# Substitutions in a minibinder against a bacterial nucleotidyltransferase family protein

The starting design was an 83-residue minibinder modelled against a bacterial nucleotidyltransferase family protein, or possibly one domain of it. All structures and binding outcomes here were computed, and none was measured.

Target: MQAVCDVLEQLACEGALKRYAIGGATAAGFHGEPLATRDIDVFVFIDPPAGSLLVSLEPLFSRLAELGFDEFDEEGLLIHGFPVQFLSASPGLETEAVESALELEWDDHRLRVMRPEHLAAIALTVGRPKDRARLVYLAELPNFDRRLFADILSRHALQARWNEWATALGLDP

Starting design: SNAADLTVDEYRLRLAANLREFAEEVEDPAGRALLRRVVRELEERRFESRGEIEALLEEAFGRTDDKDARRIFYQYFVNIREN

Structure prediction before any mutation:
Amino acid sequence: MQAVCDVLEQLACEGALKRYAIGGATAAGFHGEPLATRDIDVFVFIDPPAGSLLVSLEPLFSRLAELGFDEFDEEGLLIHGFPVQFLSASPGLETEAVESALELEWDDHRLRVMRPEHLAAIALTVGRPKDRARLVYLAELPNFDRRLFADILSRHALQARWNEWATALGLDP
Amino acid sequence: SNAADLTVDEYRLRLAANLREFAEEVEDPAGRALLRRVVRELEERRFESRGEIEALLEEAFGRTDDKDARRIFYQYFVNIREN
């Protein structure tokens, strides 16, 4: 894990990875949920290309290949034995989550990780059973900022969906 | 542009344009041919959803050992969320 963090921070320092954040199960693990996966989900913001082309991760992947990381399996790009999934952040919620990410430090390592409030909002949009469990866990954290969460929900039109889920899960809206 | 707002038809044609450009940079003849075949399918076939497009790319990823082609296909079918 630390070796992967060092690669991500190196890319960030070089400008090849301007804005990124760890999301998914790994991010929930940094907030205290037991880590259950080897996969590392890295959300990245990539400047939109000119014309009618789609966003491409090729500049990032080319730089990773120059560093010796060029082996993809179905679970991701292998970086020091960990499959890393690089995901272009969708406009709106995911881009906000990347831009507002927490900067965590431990020992001599740094990493950007999505806030619990954004992870909860993203879990709400996905809607799988494991996303419900994650949302319950995050919402019960002592440091979960309910005012920020409500503001995020309002800005991304998620309040009605949250009201339904909170009722079904026995949480306080 | 916001890719999440594109129709399936708009998305497939833009993806085909991206892959056509990438195919020109792939040195392996088999990998390049596979990319060009995927481009033709994206241009000519009807798709009901982005999920069908992603399935096409995932299948192509499994059919090649060329690192450049695999890298290109991977970025467009990996998704831990539904769009």

Binder helix 1 lay along the target's Ser52–Leu54 loop. Helix 4 reached across target Glu58, Phe61 and the Asp70–Gly76 loop to the strand carrying Leu87. Substitutions always refer to the binder, and each design was made from and compared with the incumbent, the best design up to that point.

## The Leu54 loop and its surroundings

Tyr11→Ile with Ile80→Trp ranked far worse, and no reliable complex emerged. In helix 1, Tyr11 had packed on target Leu54, while Ile80, in the terminal loop, had rested on target Asp41, Phe43 and Leu87. Lost reach or added bulk could have been responsible.

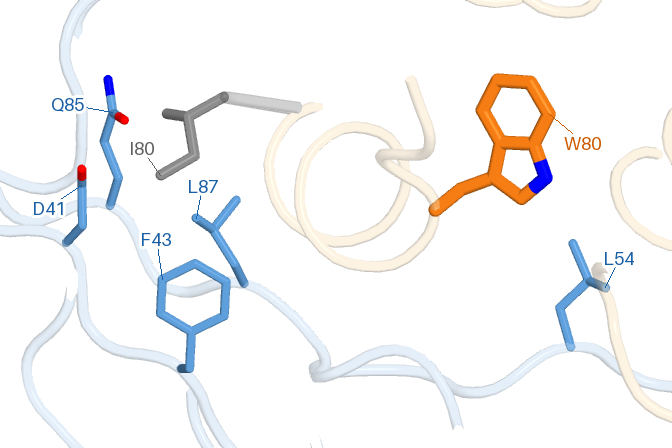
Ile80→Trp overlaid on the earlier pose near target Asp41, Phe43 and Leu87, with the old side chain gray, the new one orange and target residues blue. The close-ups each come from a single predicted structure, whose polar contacts are dashed; the discussion ignores those that don't recur across predictions.

Leu15→Lys with Tyr76→Phe was a much poorer predicted binder, with an uncertain pose. Both original residues had packed on target Leu54, and Tyr76 had also hydrogen-bonded to the target's Val55 backbone. The pair put a charge beside a hydrophobic contact and removed a hydroxyl, either of which may have been costly.

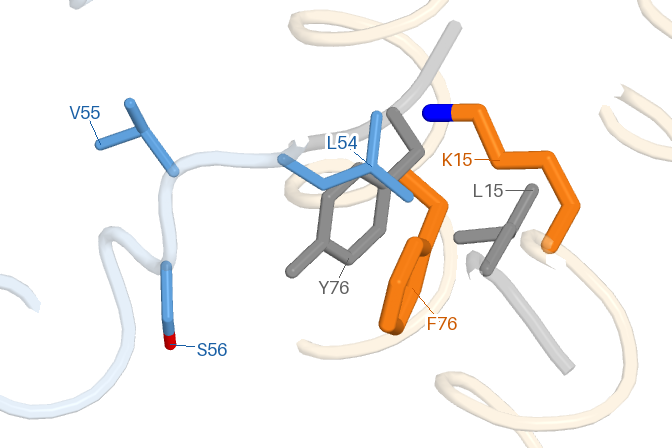
Tyr76→Phe and Leu15→Lys near target Leu54, Val55 and Ser56.

Arg71→Tyr was predicted to be strongly deleterious and left the binder without a dependable placement. From helix 4, arginine had packed on target Glu58, Phe61 and Phe72 and formed a salt bridge with Glu58. Tyrosine can pack against aromatic rings but supplies no positive charge.

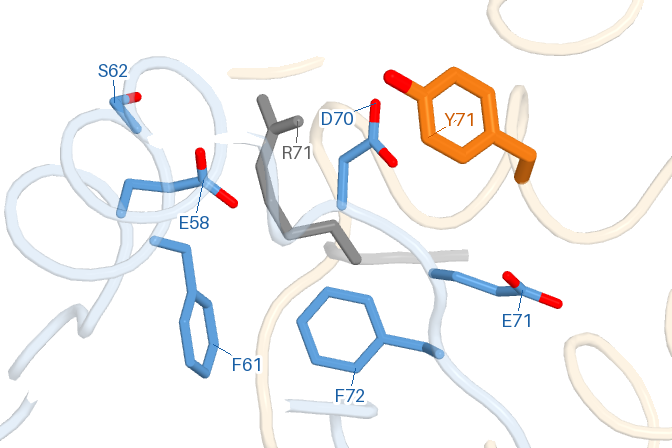
Arg71→Tyr overlaid on the earlier pose near target Glu58, Phe61 and Phe72.

Gln75→Val was computed to be highly unfavorable, again without a settled pose. This helix 4 glutamine had hydrogen-bonded to target Ser56 and the Leu57 backbone, which valine's short, nonpolar side chain cannot do.

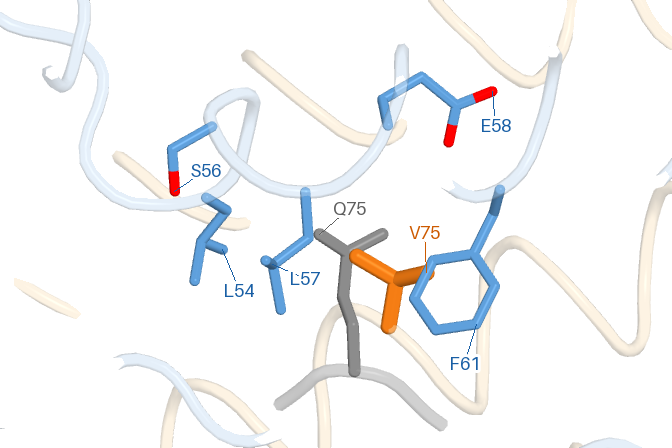
Gln75→Val near target Ser56, Leu57 and Glu58.

Asn18→Ser with Asp28→Asn was predicted to bind far worse and gave no trustworthy complex. Asn18 had packed on target Leu53 and Leu54 and hydrogen-bonded to the latter's backbone, whereas loop residue Asp28 had no steady contact. Serine's shorter reach is the likelier cause, though it was not tested alone.

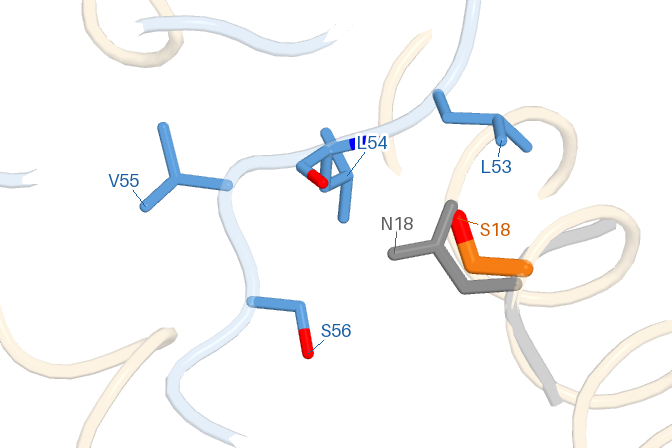
Asn18→Ser overlaid on the earlier pose near target Leu53 and Leu54.

## The Asp70–Gly76 loop

Phe77→Tyr ranked better and became the incumbent. This helix 4 position had made no steady contact, and tyrosine only grazed target Glu74. Nearby, binder Asn79 gained packing on target Leu87 and a hydrogen bond to the Phe86 backbone, while binder Gln75 gained packing on target Phe61 and lost its bond to Ser56. The benefit may have been indirect.

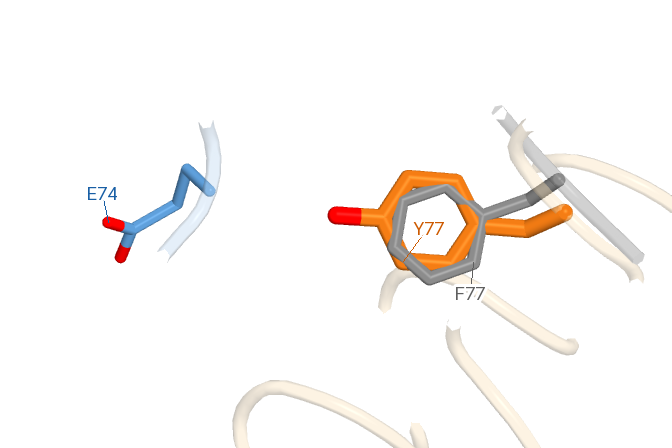
Phe77→Tyr near target Glu74.

Tyr74→Asn was a far poorer predicted binder, with no well-defined pose. The helix 4 tyrosine had packed on target Phe72 and Gly76, and in this sequence the smaller amide apparently did not make up for the ring.

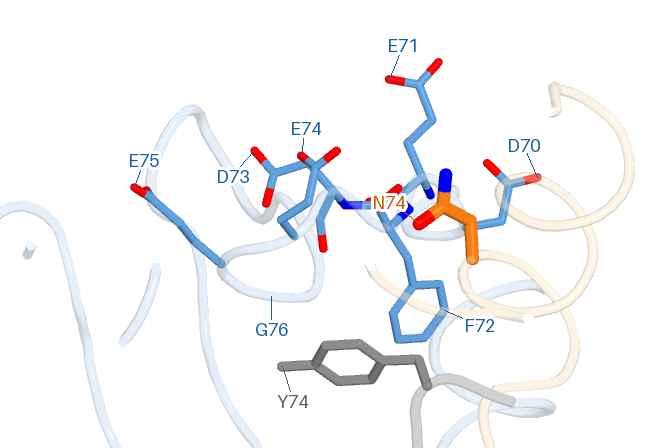
Tyr74→Asn overlaid on the earlier pose near target Phe72, Glu74 and Gly76.

Glu24→Ala, Glu54→Lys and Tyr77→Phe together were predicted to be beneficial and were carried forward, restoring the original Phe77. None of the new residues touched the target steadily, although binder Val78 gained packing on target Gln85. Reduced negative charge may have suited this acidic surface, but the contacts do not explain the gain.

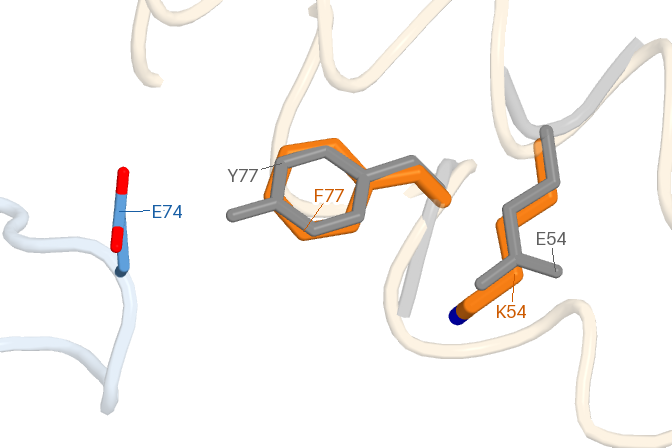
Tyr77→Phe and Glu54→Lys, with target Glu74.

## The patch around Glu58 and Phe61

Arg14→Gln with Arg71→Tyr ranked far worse. Gln14 kept the helix 1 packing on target Ser52 and Leu54. Tyr71 retained target Phe61 and Phe72, added Ala65 and Asp70, and hydrogen-bonded to the Phe69 backbone. However, the salt bridge to target Glu58 was gone, and binder Asn18 lost its hold on target Leu53 and Leu54, suggesting that the new contacts were a poor exchange.

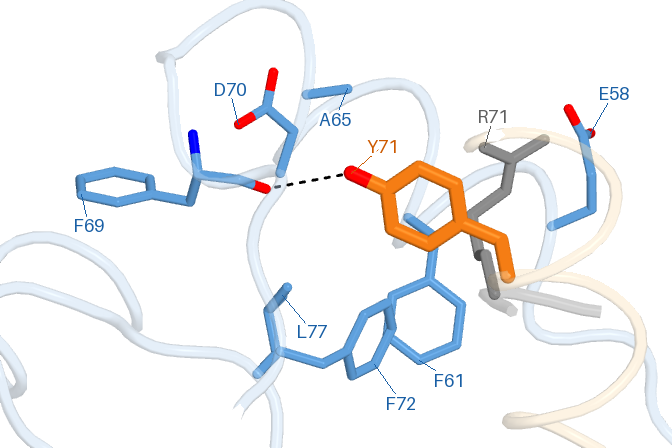
Arg71→Tyr near target Glu58, Phe61, Ala65 and Phe72.

Arg71→Lys, Val78→Arg and Arg81→His were jointly computed to be very unfavorable, and the pose was unreliable. Val78 had packed on target Gln85 and Leu87, and Arg81, in the terminal loop, had bonded to target Ser88, Ser90 and Glu94. Lysine preserved the charge at position 71, but its effect could not be separated from the others.

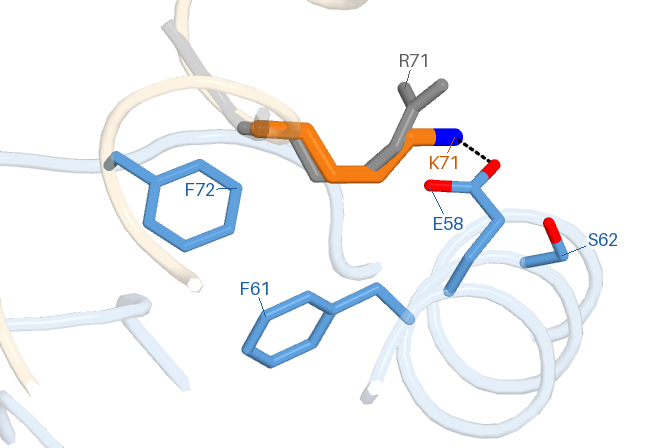
Arg71→Lys near target Glu58, Phe61 and Phe72.

Arg71→Asn alone was predicted to bind much worse, with no credible placement. Short and neutral, asparagine probably could replace neither the salt bridge to target Glu58 nor the packing along Phe61 and Phe72.

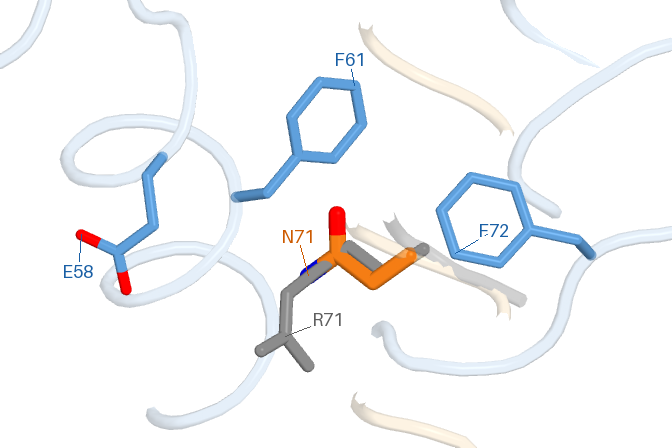
Arg71→Asn near target Glu58, Phe61 and Phe72.

The design combining Asn18→Tyr, Phe22→His and Arg71→Trp ranked far worse and yielded no dependable complex. It removed the amide that had bonded to the target's Leu54 backbone, altered the helix 1 ring lying on target Glu58, and took away that glutamate's salt-bridge partner. Any of these could have contributed.

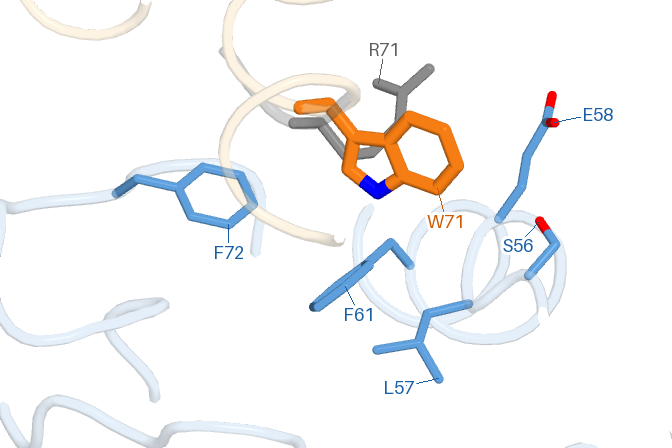
Arg71→Trp near target Glu58, Phe61 and Phe72.

## Glu74 and the neighboring backbone

Glu58→Arg with Tyr74→Asn was a better predicted binder and became the incumbent. In helix 3, binder Glu58 had made no steady contact, but arginine formed a salt bridge with target Glu74. Asn74 kept the packing on target Phe72 and traded tyrosine's contacts with Gly76 and Gln85 for hydrogen bonds to the Asp73 and Glu74 backbone. Binder Phe77 also settled against target Glu74.

Asn74 had fared badly earlier, so its value evidently depended on context. Arg58 may have steadied the loop for it, but arginine was never tried alone, and positions 24, 54 and 77 also differed between the two designs.

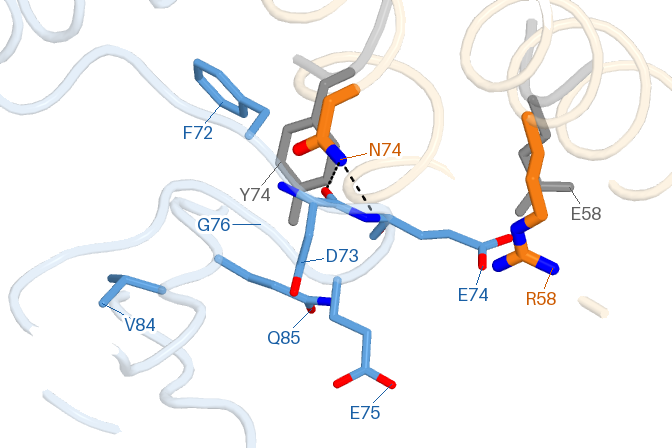
Tyr74→Asn and Glu58→Arg near target Phe72, Asp73 and Glu74.

## From the Ser52 loop to the Leu87 strand

Asn18→Asp with Gln75→Met was predicted to be deleterious. Asp18 only brushed target Ser52 and Leu54, without asparagine's backbone hydrogen bond. Met75 packed on target Leu57, Glu58 and Phe61 but lacked glutamine's bonds to the Leu57 backbone and Glu58, and binder Arg58 switched from target Glu74 to Glu75. As with Val75, a nonpolar side chain seemed a poor substitute for the amide.

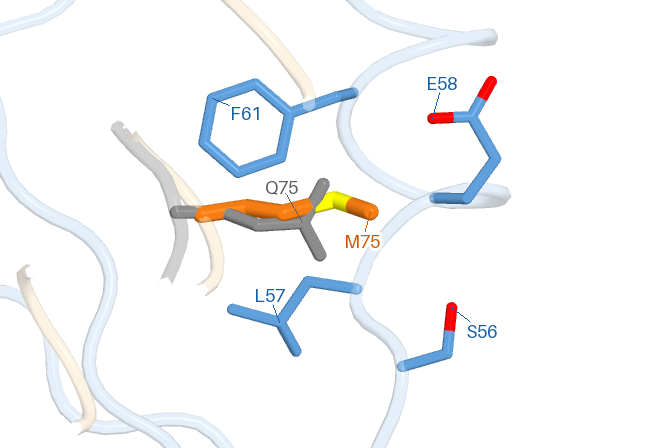
Gln75→Met near target Leu57, Glu58 and Phe61.

Ala17→Glu with Asn79→Ser ranked far worse. Glu17, in helix 1, lost alanine's faint contact with target Leu53. In helix 4, Asn79 had packed on target Leu87 and hydrogen-bonded to the Phe86 and Ser88 backbone, but serine scarcely reached them. Binder Asn18 also lost its backbone bond, so both ends of the interface may have loosened.

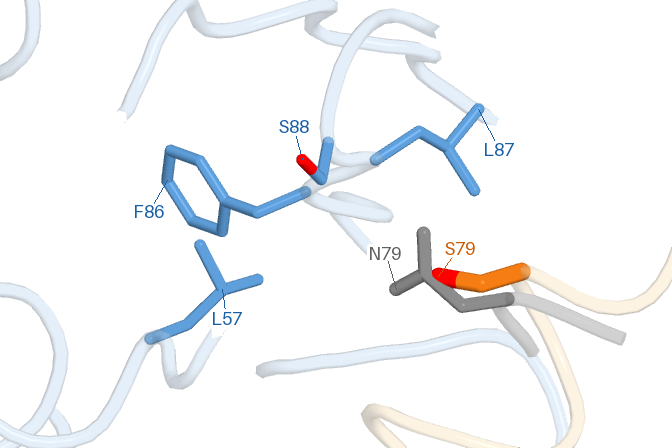
Asn79→Ser near target Phe86, Leu87 and Ser88.

Arg14→Val was predicted to bind worse. Valine packed on target Leu53 and Leu54 instead of Ser52 and Leu54, and binder Asn18 and Tyr76 lost their hydrogen bonds to that loop's backbone. Arginine may have helped position the loop, since Asn18 also lost its bond in the design containing Gln14.

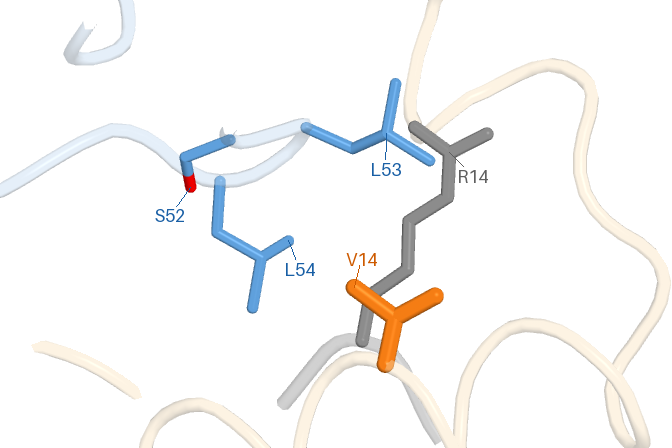
Arg14→Val near target Ser52, Leu53 and Leu54.

Arg71→Met, Val78→Pro and Arg81→Pro together were computed to be strongly unfavorable, leaving the pose unresolved. They removed the charges paired with target Glu58 and Glu94, and proline may have distorted helix 4 where Val78 had met target Gln85 and Leu87.

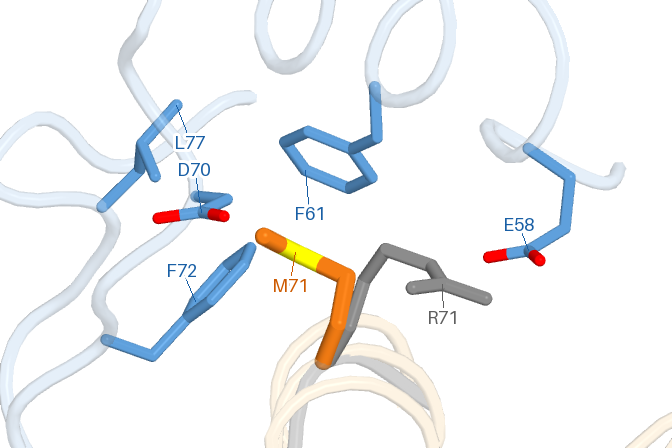
Arg71→Met overlaid on the earlier pose near target Glu58, Phe61 and Phe72.

## The complete interface

The best design carried Glu24→Ala, Glu54→Lys, Glu58→Arg and Tyr74→Asn. It ranked far better than the starting design, and its interface was predicted with confidence.

Final design: SNAADLTVDEYRLRLAANLREFAAEVEDPAGRALLRRVVRELEERRFESRGEIKALLREAFGRTDDKDARRIFNQYFVNIREN

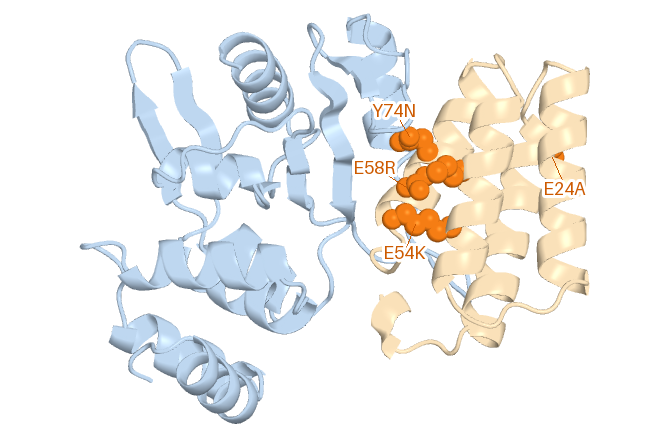
The final complex, with the target pale blue, the binder pale orange and side chains differing from the start as orange spheres.

The predictions favored binder arginines facing target glutamates: Arg71 at Glu58, Arg81 at Glu94 and Arg58 at Glu74. The evidence was strongest for Arg71, which combined charge with packing on target Phe61 and Phe72; every design replacing it ranked far worse.

They also favored amides that could reach exposed target backbone: binder Asn18 at Leu54, Gln75 at Leu57, Asn79 at Phe86 and Ser88, and, in the context containing Arg58, Asn74 at Asp73 and Glu74. Target Leu54 was best covered by binder Tyr11, Leu15, Tyr76 and the long side chain of Arg14, and target Leu87 by binder Val78, although most of these were varied only in combination.

The predictions argued against shortening the amides, exchanging polar anchors for nonpolar packing, and, less certainly, putting a charge at binder position 15 or prolines near the end of helix 4.